Target, a phenylacetate degradation protein from an unclassified Bacillus (possibly one domain of it): MNNEEHEIHRKYHRHIFEKMEQEPFAQFLGIQLIEMGEGTAKAKLDVKNESMLNSHGTIHGAIIFALADYVFAAACNSYGKTAVGLSTTINFISAAKKDYRLEAEAMEEKRNNRIGWYKINVTCRGDLIATMEAIAYRKKEYFIEDRCQDE

Starting antibody Fv, heavy and light variable domains: VH: EVQLVESGGGLVQPGGSLRLSCAASGFTFSNPYMHWVRQAPGKGLEWVASIKLRNDRTSYADSVKGRFTISADTSKNTAYLQMNSLRAEDTAVYYCARFDFDLDSGKRVGPSPYYWGQGTLVTVSS VL: DIQMTQSPSSLSASVGDRVTITCRASQSIYDYLAWYQQKPGKAPKLLIYSATTLQSGVPSRFSGSRSGTDFTLTISSLQPEDFATYYCQQDNPYTLIWTFGQGTKVEIK

Here is the predicted structure of the unmutated complex.
């Protein structure tokens, strides 16, 4: 794969991680980034707020999607290049209860200069809660800009 | 120009409590991390606790978890370590350490050095 | 949990010797590693941060390197003021946990 992108990931891992961790919506929801590798990420969410439940008292599908979408964003932006979501398809497999930890993992299936393909799994206590397939559009610009251009 | 000053050390009985302070000055970045590290006499460095000031996220060494609490007052640029249920094994010089990380400029910043204070002695003895 | 294995625990050397101290991380830590020098009764002094970056005011005889999870502090020509204890320290951004190596005491032969 592109050696420059891997070099940037390794050299600027802290900058990229901190940028992803500071996403306002993730902070509002309480999503915590656990790991970020090259095209990979793991995140968790401890759902304790009753406002995050559906009418049946289980975790709202929108919350499960928000966690999946966050970890997808961390994975596709892990090279320091701006990447935005083009398409996501989520399948809800099992209900999850309040007070248990949701965990999500994103894994890059393939990328080229413009497109990235990702698979995301959401689990609770080891049980699969949801799967998501996602496509990212990759821009030429780095969001850790200016230093890459200047050097 | 960067300075960290620890205070609040002293002699305390086992089971007692003590609060350490670490006042920071000369830091301009918006993303500070504060840490406490201790060193028992004749021993190596042992990490104790950390706080990320922007979101109050904390972590603790297993040896102090449940007994020590790290906190901060960002308006005073000061971190604290509240030490409860003190034991003889907590006797050490306590250092604070800090670095800041500037993400607000929208520019890549280079690696940040860690800054350390001079330490404050805590002695837990009958 | 990340473990740091520092070696050797002590060494004896003469002025002018090349000294090498190593730390191995139990998993990838990227460049989240620092090297410190400590003399008796003093606070630790930062030498190297981000694995390879020399702190301002530190002599150029000190250098840091990384190969995967193996990190090395090198003193190219030992000076009398370099007899001290040296520590590596990793900074785990995911957990906010710091881990120190056990230290390496550098003594006069």
């Amino acid at each position: 794969m592109n050696n420059e992108e891997h070099e940037i990931h390794r050299k600027y891992h802290r900058h990229i991680f901190e940028k992803m961790e500071q996403e306002p919506f993730a902070q509002f929801l309480g999503i915590q980034l656990i790991e970020m590798g090259e095209g990979t990420a793991k995140a968790k969410l401890d759902v304790k707020n009753e406002s995050m439940l559906n009418s049946h008292g289980t975790i709202h599908g929108a919350i499960i999607f928000a966690l999946a979408d966050y970890v997808f964003a961390a994975a596709c932006n892990s090279y320091g290049k701006t990447a935005v979501g083009l398409s996501t398809t989520i399948n809800f497999i099992s209900a999850a209860k309040k007070d248990y930890r949701l965990e999500a993992e994103a894994m890059e299936e393939k990328r080229n200069n413009r497109i990235g393909w990702y698979k995301i799994n959401v689990t609770c206590r080891g049980d699969l809660i949801a799967t998501m397939e996602a496509i990212a559009y990759r821009k030429k610009e780095y969001f850790i800009e200016d230093r890459c251009q200047d050097e | 120009e960067v300075q960290l000053v620890e205070s609040g050390g002293g002699l305390v009985q086992p089971g007692g409590s003590l609060r350490l302070s670490c006042a920071a000055s000369g830091f301009t970045f918006s993303n500070p991390y504060m840490h406490w590290v201790r060193q028992a006499p004749g021993k190596g460095l042992e990490w104790v606790a950390s706080i990320k000031l922007r979101n109050d996220r904390t972590s603790y060494a297993d040896s102090v978890k449940g007994r020590f609490t790290i906190s901060a007052d960002t308006s005073k640029n000061t971190a604290y370590l509240q030490m409860n249920s003190l034991r003889a094994e907590d006797t050490a010089v306590y250092y604070c350490a800090r670095f800041d990380f500037d993400l607000d400029s929208g520019k890549r910043v280079g690696p940040s050095p860690y800054y350390w204070g001079q330490g404050t002695l805590v002695t837990v003895s009958s | 949990d990340i473990q740091m294995t520092q070696s050797p625990s002590s060494l004896s050397a003469s002025v002018g010797d090349r000294v090498t101290i190593t730390c191995r991380a139990s998993q990838s830590i990227y460049d989240y590693l620092a090297w410190y020098q400590q003399k008796p009764g003093k606070a630790p002094k930062l030498l190297i941060y981000s694995a390879t970056t020399l702190q301002s005011g530190v002599p150029s005889r000190f250098s840091g390197s990384r190969s995967g999870t193996d990190f090395t502090l090198t003193i190219s020509s030992l000076q009398p003021e370099d007899f001290a204890t040296y520590y590596c320290q990793q900074d785990n951004p995911y957990t906010l946990i710091w881990t120190f190596g056990q230290g390496t005491k550098v003594e006069i032969k």

The site centred on a helical stretch of the target from H9 to Q22 and extended to a strand from Q32 to M36. The heavy chain mainly faced E18, E21 and Q22, the light chain mainly faced H9, H13, F17 and the strand, and both reached R14. Antibody residues carry the prefix H: or L: and are numbered sequentially along each chain; residues without a prefix are the target's.

Every structure and outcome here reflects a prediction model's reading of the interface, with nothing measured in a laboratory. Each round was compared with the incumbent, the best design up to that point.

## Round 1: L:Y32→E

L:Y32, in CDR-L1, packed against H13 and R14 and hydrogen-bonded to H13 and the R14 backbone. With glutamate there, the antibody was predicted to bind far more weakly, and the starting design stayed. No reliable pose emerged. Glutamate could in principle pair with R14, but in this background that apparently did not make up for the ring.

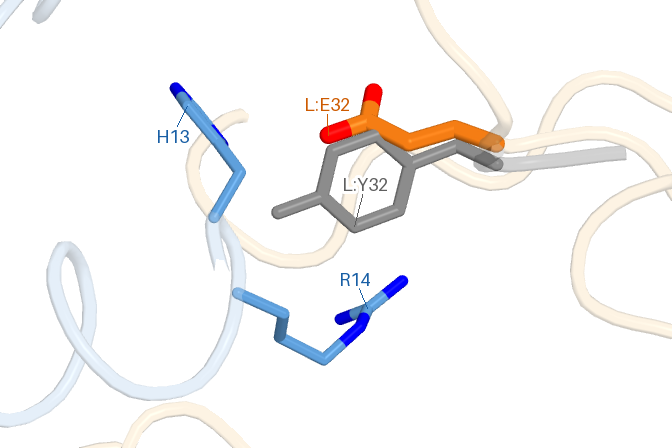
L:Y32→E beside H13 and R14, overlaid on the earlier pose, with the old side chain gray, the new one orange and target residues blue. Dashes in these pictures mark polar contacts in a single prediction; some don't hold up in repeat predictions, and the text doesn't count them.

## Round 2: H:Y114→S

H:Y114, at the end of CDR-H3, only grazed R14. Serine made binding much less likely, by the model, and was dropped. The complex could not be placed with confidence. So slight a contact does not explain the loss; the tyrosine may have supported the loop or the pairing of the chains.

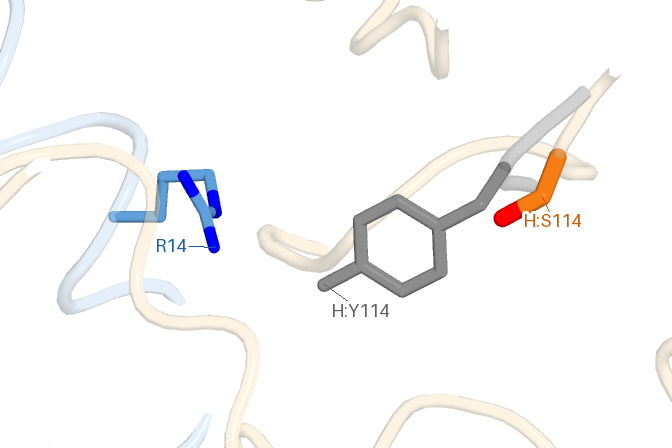
H:Y114→S near R14, with the variant superimposed on the earlier pose.

## Round 3: L:Y94→K

L:Y94, in CDR-L3, lay against H13, F17, I34 and E35, hydrogen-bonding to H13 and the backbone of M36. Lysine was expected to reduce affinity sharply and was not kept. The model found no convincing arrangement. A flexible, charged chain is probably a poor substitute for a flat ring on this partly hydrophobic patch, even with E35 nearby.

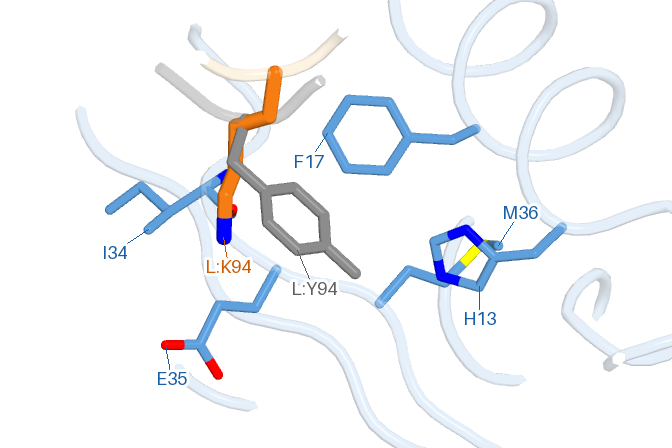
L:Y94→K with H13, F17, I34, E35 and M36.

## Round 4: H:F101→Y

H:F101, in CDR-H3, rested on R14, H15 and E18. The tyrosine variant was predicted to bind more tightly and became the incumbent. It kept that packing and added a hydrogen bond to the H15 backbone, while H:V109 lost its backbone hydrogen bond to H15. The likely benefit was a polar anchor on a ring that already fitted.

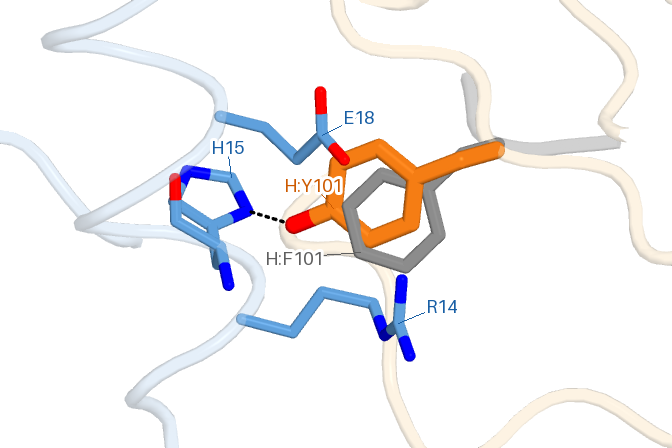
H:F101→Y against R14, H15 and E18.

## Round 5: L:Y94→N

L:Y94 still spanned the helix and strand, from H13 and F17 to M36. By the model, asparagine left the antibody far less likely to bind, so the tyrosine stayed. No dependable pose was obtained. Asparagine can form hydrogen bonds, but presumably lacked the reach and surface to bridge the two elements.

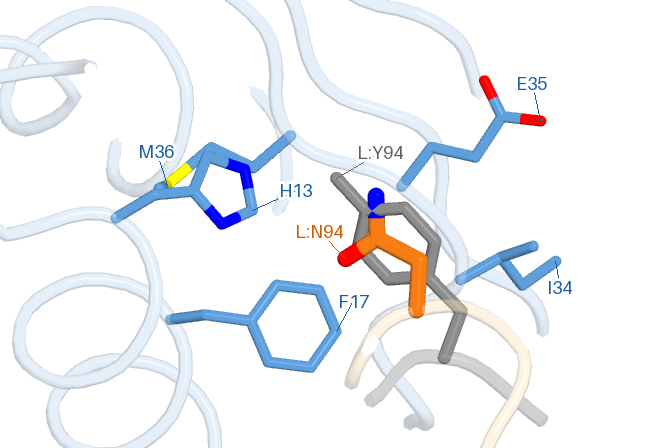
L:Y94→N with H13, F17, I34, E35 and M36.

## Round 6: L:Y94→D

Aspartate was next to replace the tyrosine and its bonds to H13 and M36. A large reduction in affinity was expected, and the incumbent held. L:D94 touched F17 and E35, but both hydrogen bonds and the packing on H13 and I34 were gone. Repulsion from E35 may have contributed, although losses with positive, neutral and negative replacements pointed to the missing tyrosine as the common cause.

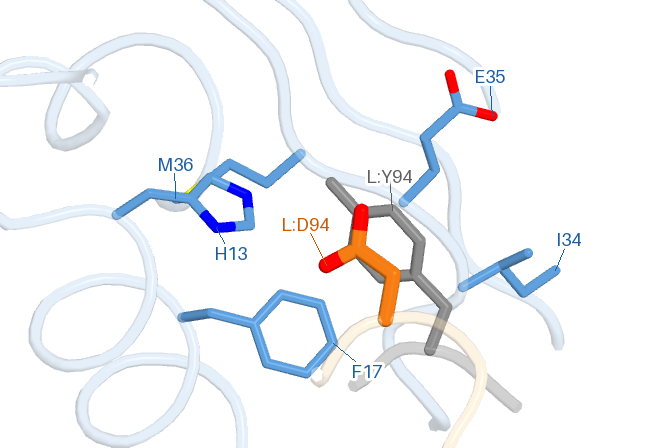
L:Y94→D with H13, F17, I34, E35 and M36.

## Round 7: L:Y30→H

L:Y30, in CDR-L1, hydrogen-bonded to H9 and packed on H9, R10 and H13. The histidine variant was predicted to bind more weakly and was set aside. Only the packing on H13 survived, suggesting that the smaller ring could not reach the preceding turn of the helix.

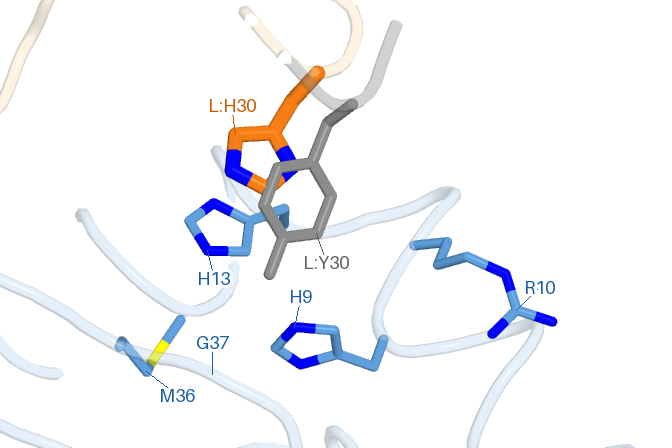
L:Y30→H with H9, R10, H13, M36 and G37.

## Round 8: L:Y30→W

Tryptophan then took the place of the same tyrosine against H9, R10 and H13. Predicted binding was much weaker, leaving the incumbent unchanged. The pose was too uncertain to read contacts from. Aromatic character alone seemed insufficient: the indole is bulkier and has no hydroxyl at its tip.

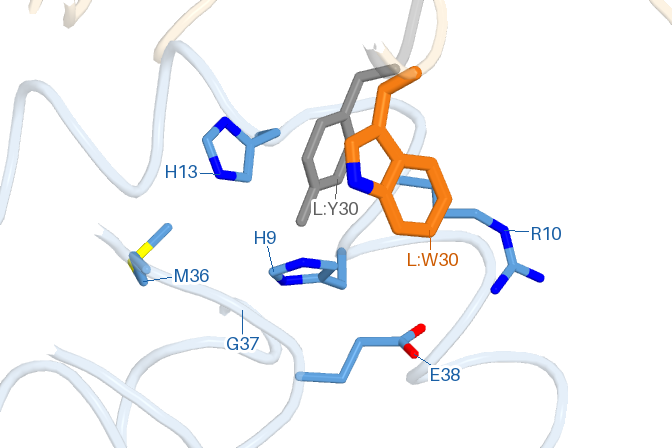
L:Y30→W overlaid on the earlier pose, with H9, R10, H13 and M36 to E38.

## Round 9: L:D91→H

L:D91, in CDR-L3, formed a salt bridge with R14. Histidine was expected to reduce affinity greatly and was discarded. The model settled on no trustworthy complex. Removing the negative charge probably deprived R14 of its counterion in an otherwise aromatic setting.

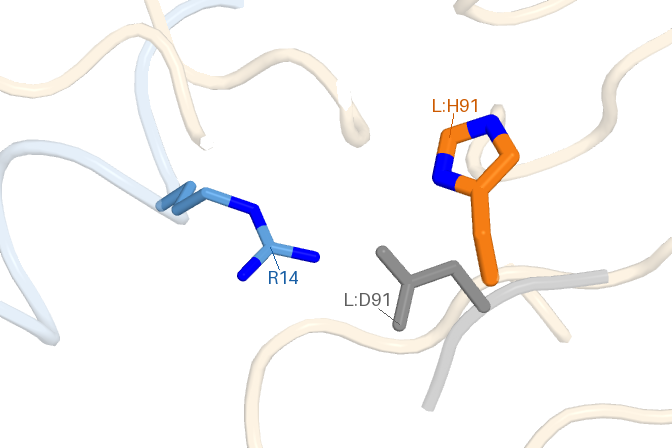
L:D91→H beside R14, superimposed on the earlier pose.

## Round 10: H:R108→T + L:Y30→D

In the incumbent, H:R108 of CDR-H3 hydrogen-bonded to Y12 and made a salt bridge and packing contact with D146, while L:Y30 covered H9, R10 and H13. The double variant was far less likely to bind, by the model, and neither substitution was retained. It yielded no reliable pose. The other results at L:Y30 made that position a plausible culprit, but the two effects could not be separated.

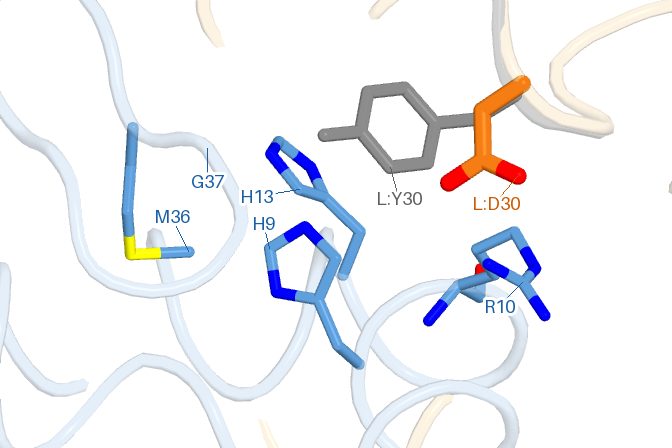
L:Y30→D on the earlier pose, with H9, R10, H13, M36 and G37.

## Round 11: H:N31→S

H:N31, in CDR-H1, had hydrogen-bonded to Q22 at the start but only brushed it in the incumbent. With serine, the design was predicted to bind far more weakly and was rejected. H:S31 made no consistent contact with the target. The contacts alone did not account for an effect this large.

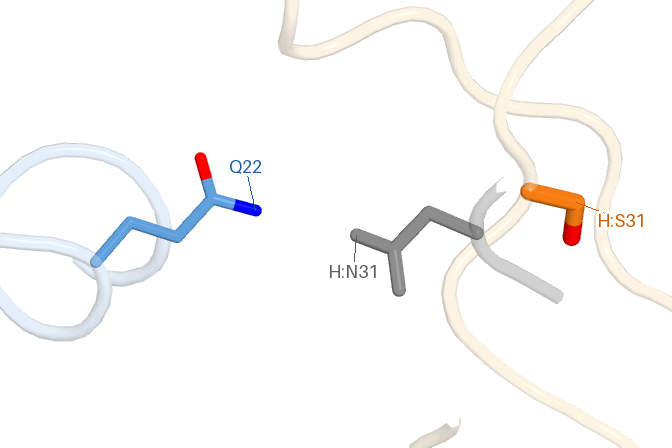
H:N31→S near Q22.

## Round 12: L:Y30→Q

Glutamine replaced the tyrosine that bonded to H9 and lay along R10 and H13. The expected result was a steep fall in affinity, so L:Y30 remained. No pose could be assigned confidently. Together with histidine and tryptophan, this suggested that the site favored tyrosine's particular combination of ring, length and hydroxyl.

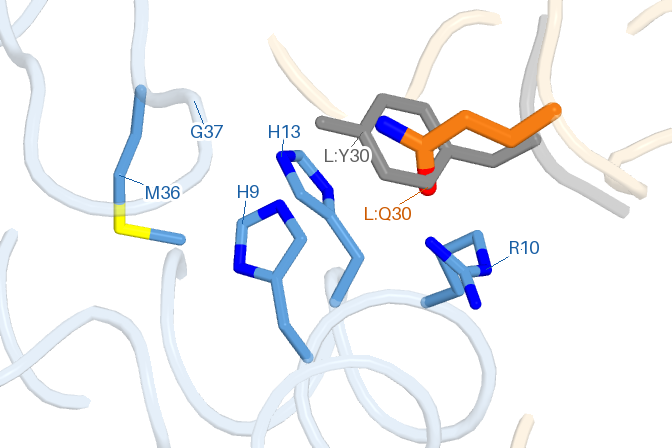
L:Y30→Q overlaid on the earlier pose, with H9, R10, H13, M36 and G37.

## Round 13: H:G106→P

H:G106, within CDR-H3, had only a marginal contact with E145. Proline was expected to enhance affinity, and this variant became the incumbent. H:P106 had no persistent target contact, so any gain was presumably indirect. Proline restricts the backbone and may have steadied the long loop carrying H:Y101 and H:L103.

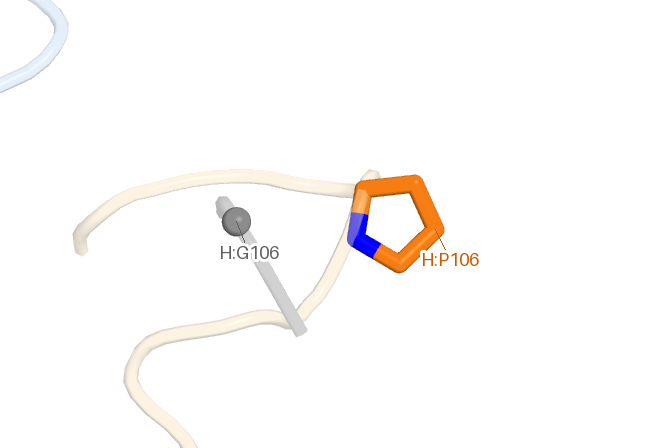
H:G106→P, with the old binder superimposed on the new pose and no target residue close enough to draw.

## Round 14: H:V109→P

H:V109, further along that loop, now packed on Y12, H15, I144 and E145. Proline here made the antibody much less likely to bind, by the model, and valine was kept. H:P109 touched K11 and Y12, having lost H15, I144 and E145. The constraint may have bent the loop unfavorably, a reminder that proline's effect depends on its exact position.

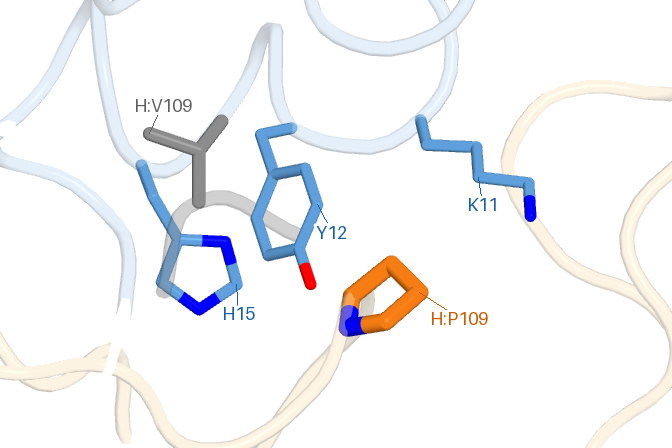
H:V109→P with K11, Y12 and H15, the old binder overlaid on the new pose.

## Round 15: H:D56→G + L:Y32→E

H:D56, in CDR-H2, had no regular contact with the target, whereas L:Y32 packed on and hydrogen-bonded to H13 and R14. Together, the substitutions were predicted to give tighter binding, and both were carried forward.

H:G56 also stayed clear of the target. L:E32 gave up H13 but packed on R14 and formed a salt bridge with it, and L:Y94 gained packing on L33 and M36. A hydrogen bond from H:Y101 to H15 was lost, though one to the H15 backbone was present in the resulting model.

The same glutamate had fared badly in round 1, before H:F101→Y, H:G106→P and H:D56→G, so its effect appeared to depend on background. Glycine might have eased the CDR-H2 turn or removed an acid from the vicinity of E21, but neither substitution could be credited alone.

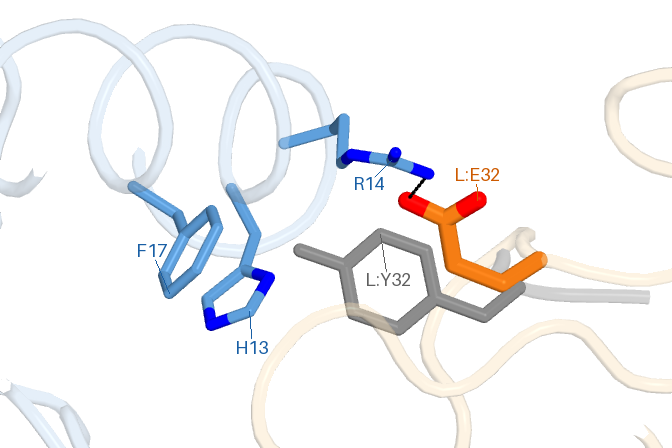
L:Y32→E with H13, R14 and F17.

## The resulting design

The best design overall came from round 15: VH: EVQLVESGGGLVQPGGSLRLSCAASGFTFSNPYMHWVRQAPGKGLEWVASIKLRNGRTSYADSVKGRFTISADTSKNTAYLQMNSLRAEDTAVYYCARFDYDLDSPKRVGPSPYYWGQGTLVTVSS VL: DIQMTQSPSSLSASVGDRVTITCRASQSIYDELAWYQQKPGKAPKLLIYSATTLQSGVPSRFSGSRSGTDFTLTISSLQPEDFATYYCQQDNPYTLIWTFGQGTKVEIK

It carried H:D56→G + H:F101→Y + H:G106→P + L:Y32→E. It was predicted to bind far more tightly than the starting antibody, with a confidently modelled interface.

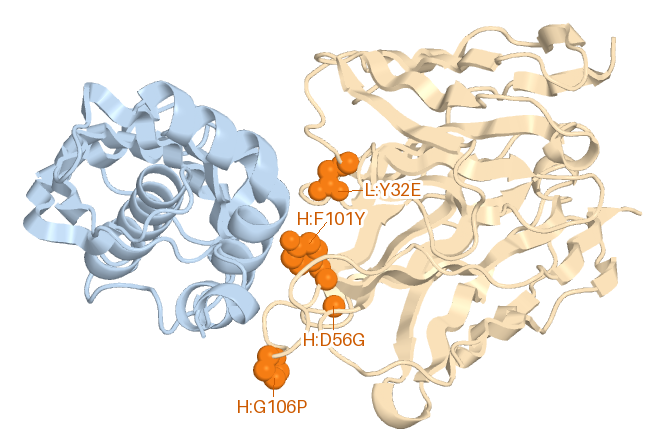
The whole final complex, with the target pale blue, the binder pale orange and side chains that differ from the start as orange spheres.

## What the target favors

The predictions favored tyrosines at both L:Y30, against H9, R10 and H13, and L:Y94, bridging H13 and F17 to the L33 to M36 strand. Around R14 they favored acidic partners with aromatic packing: L:D91, H:F99 and H:Y101, the last also bonding to the H15 backbone. L:E32 joined this group only alongside the other retained substitutions.

In the final model, the acidic E18 and E21 were met by basic H:K52 and H:R57 and hydrogen-bonding H:Y33 and H:N31, with H:L103 and H:R54 packing on Q22. Of these, only H:N31 was varied.

The predictions argued against replacing L:Y30 or L:Y94, removing the charge at L:D91, or putting proline at H:V109, although proline helped at H:G106. They also warned against treating light contact as dispensable, since serine at either H:Y114 or H:N31 was expected to reduce affinity greatly.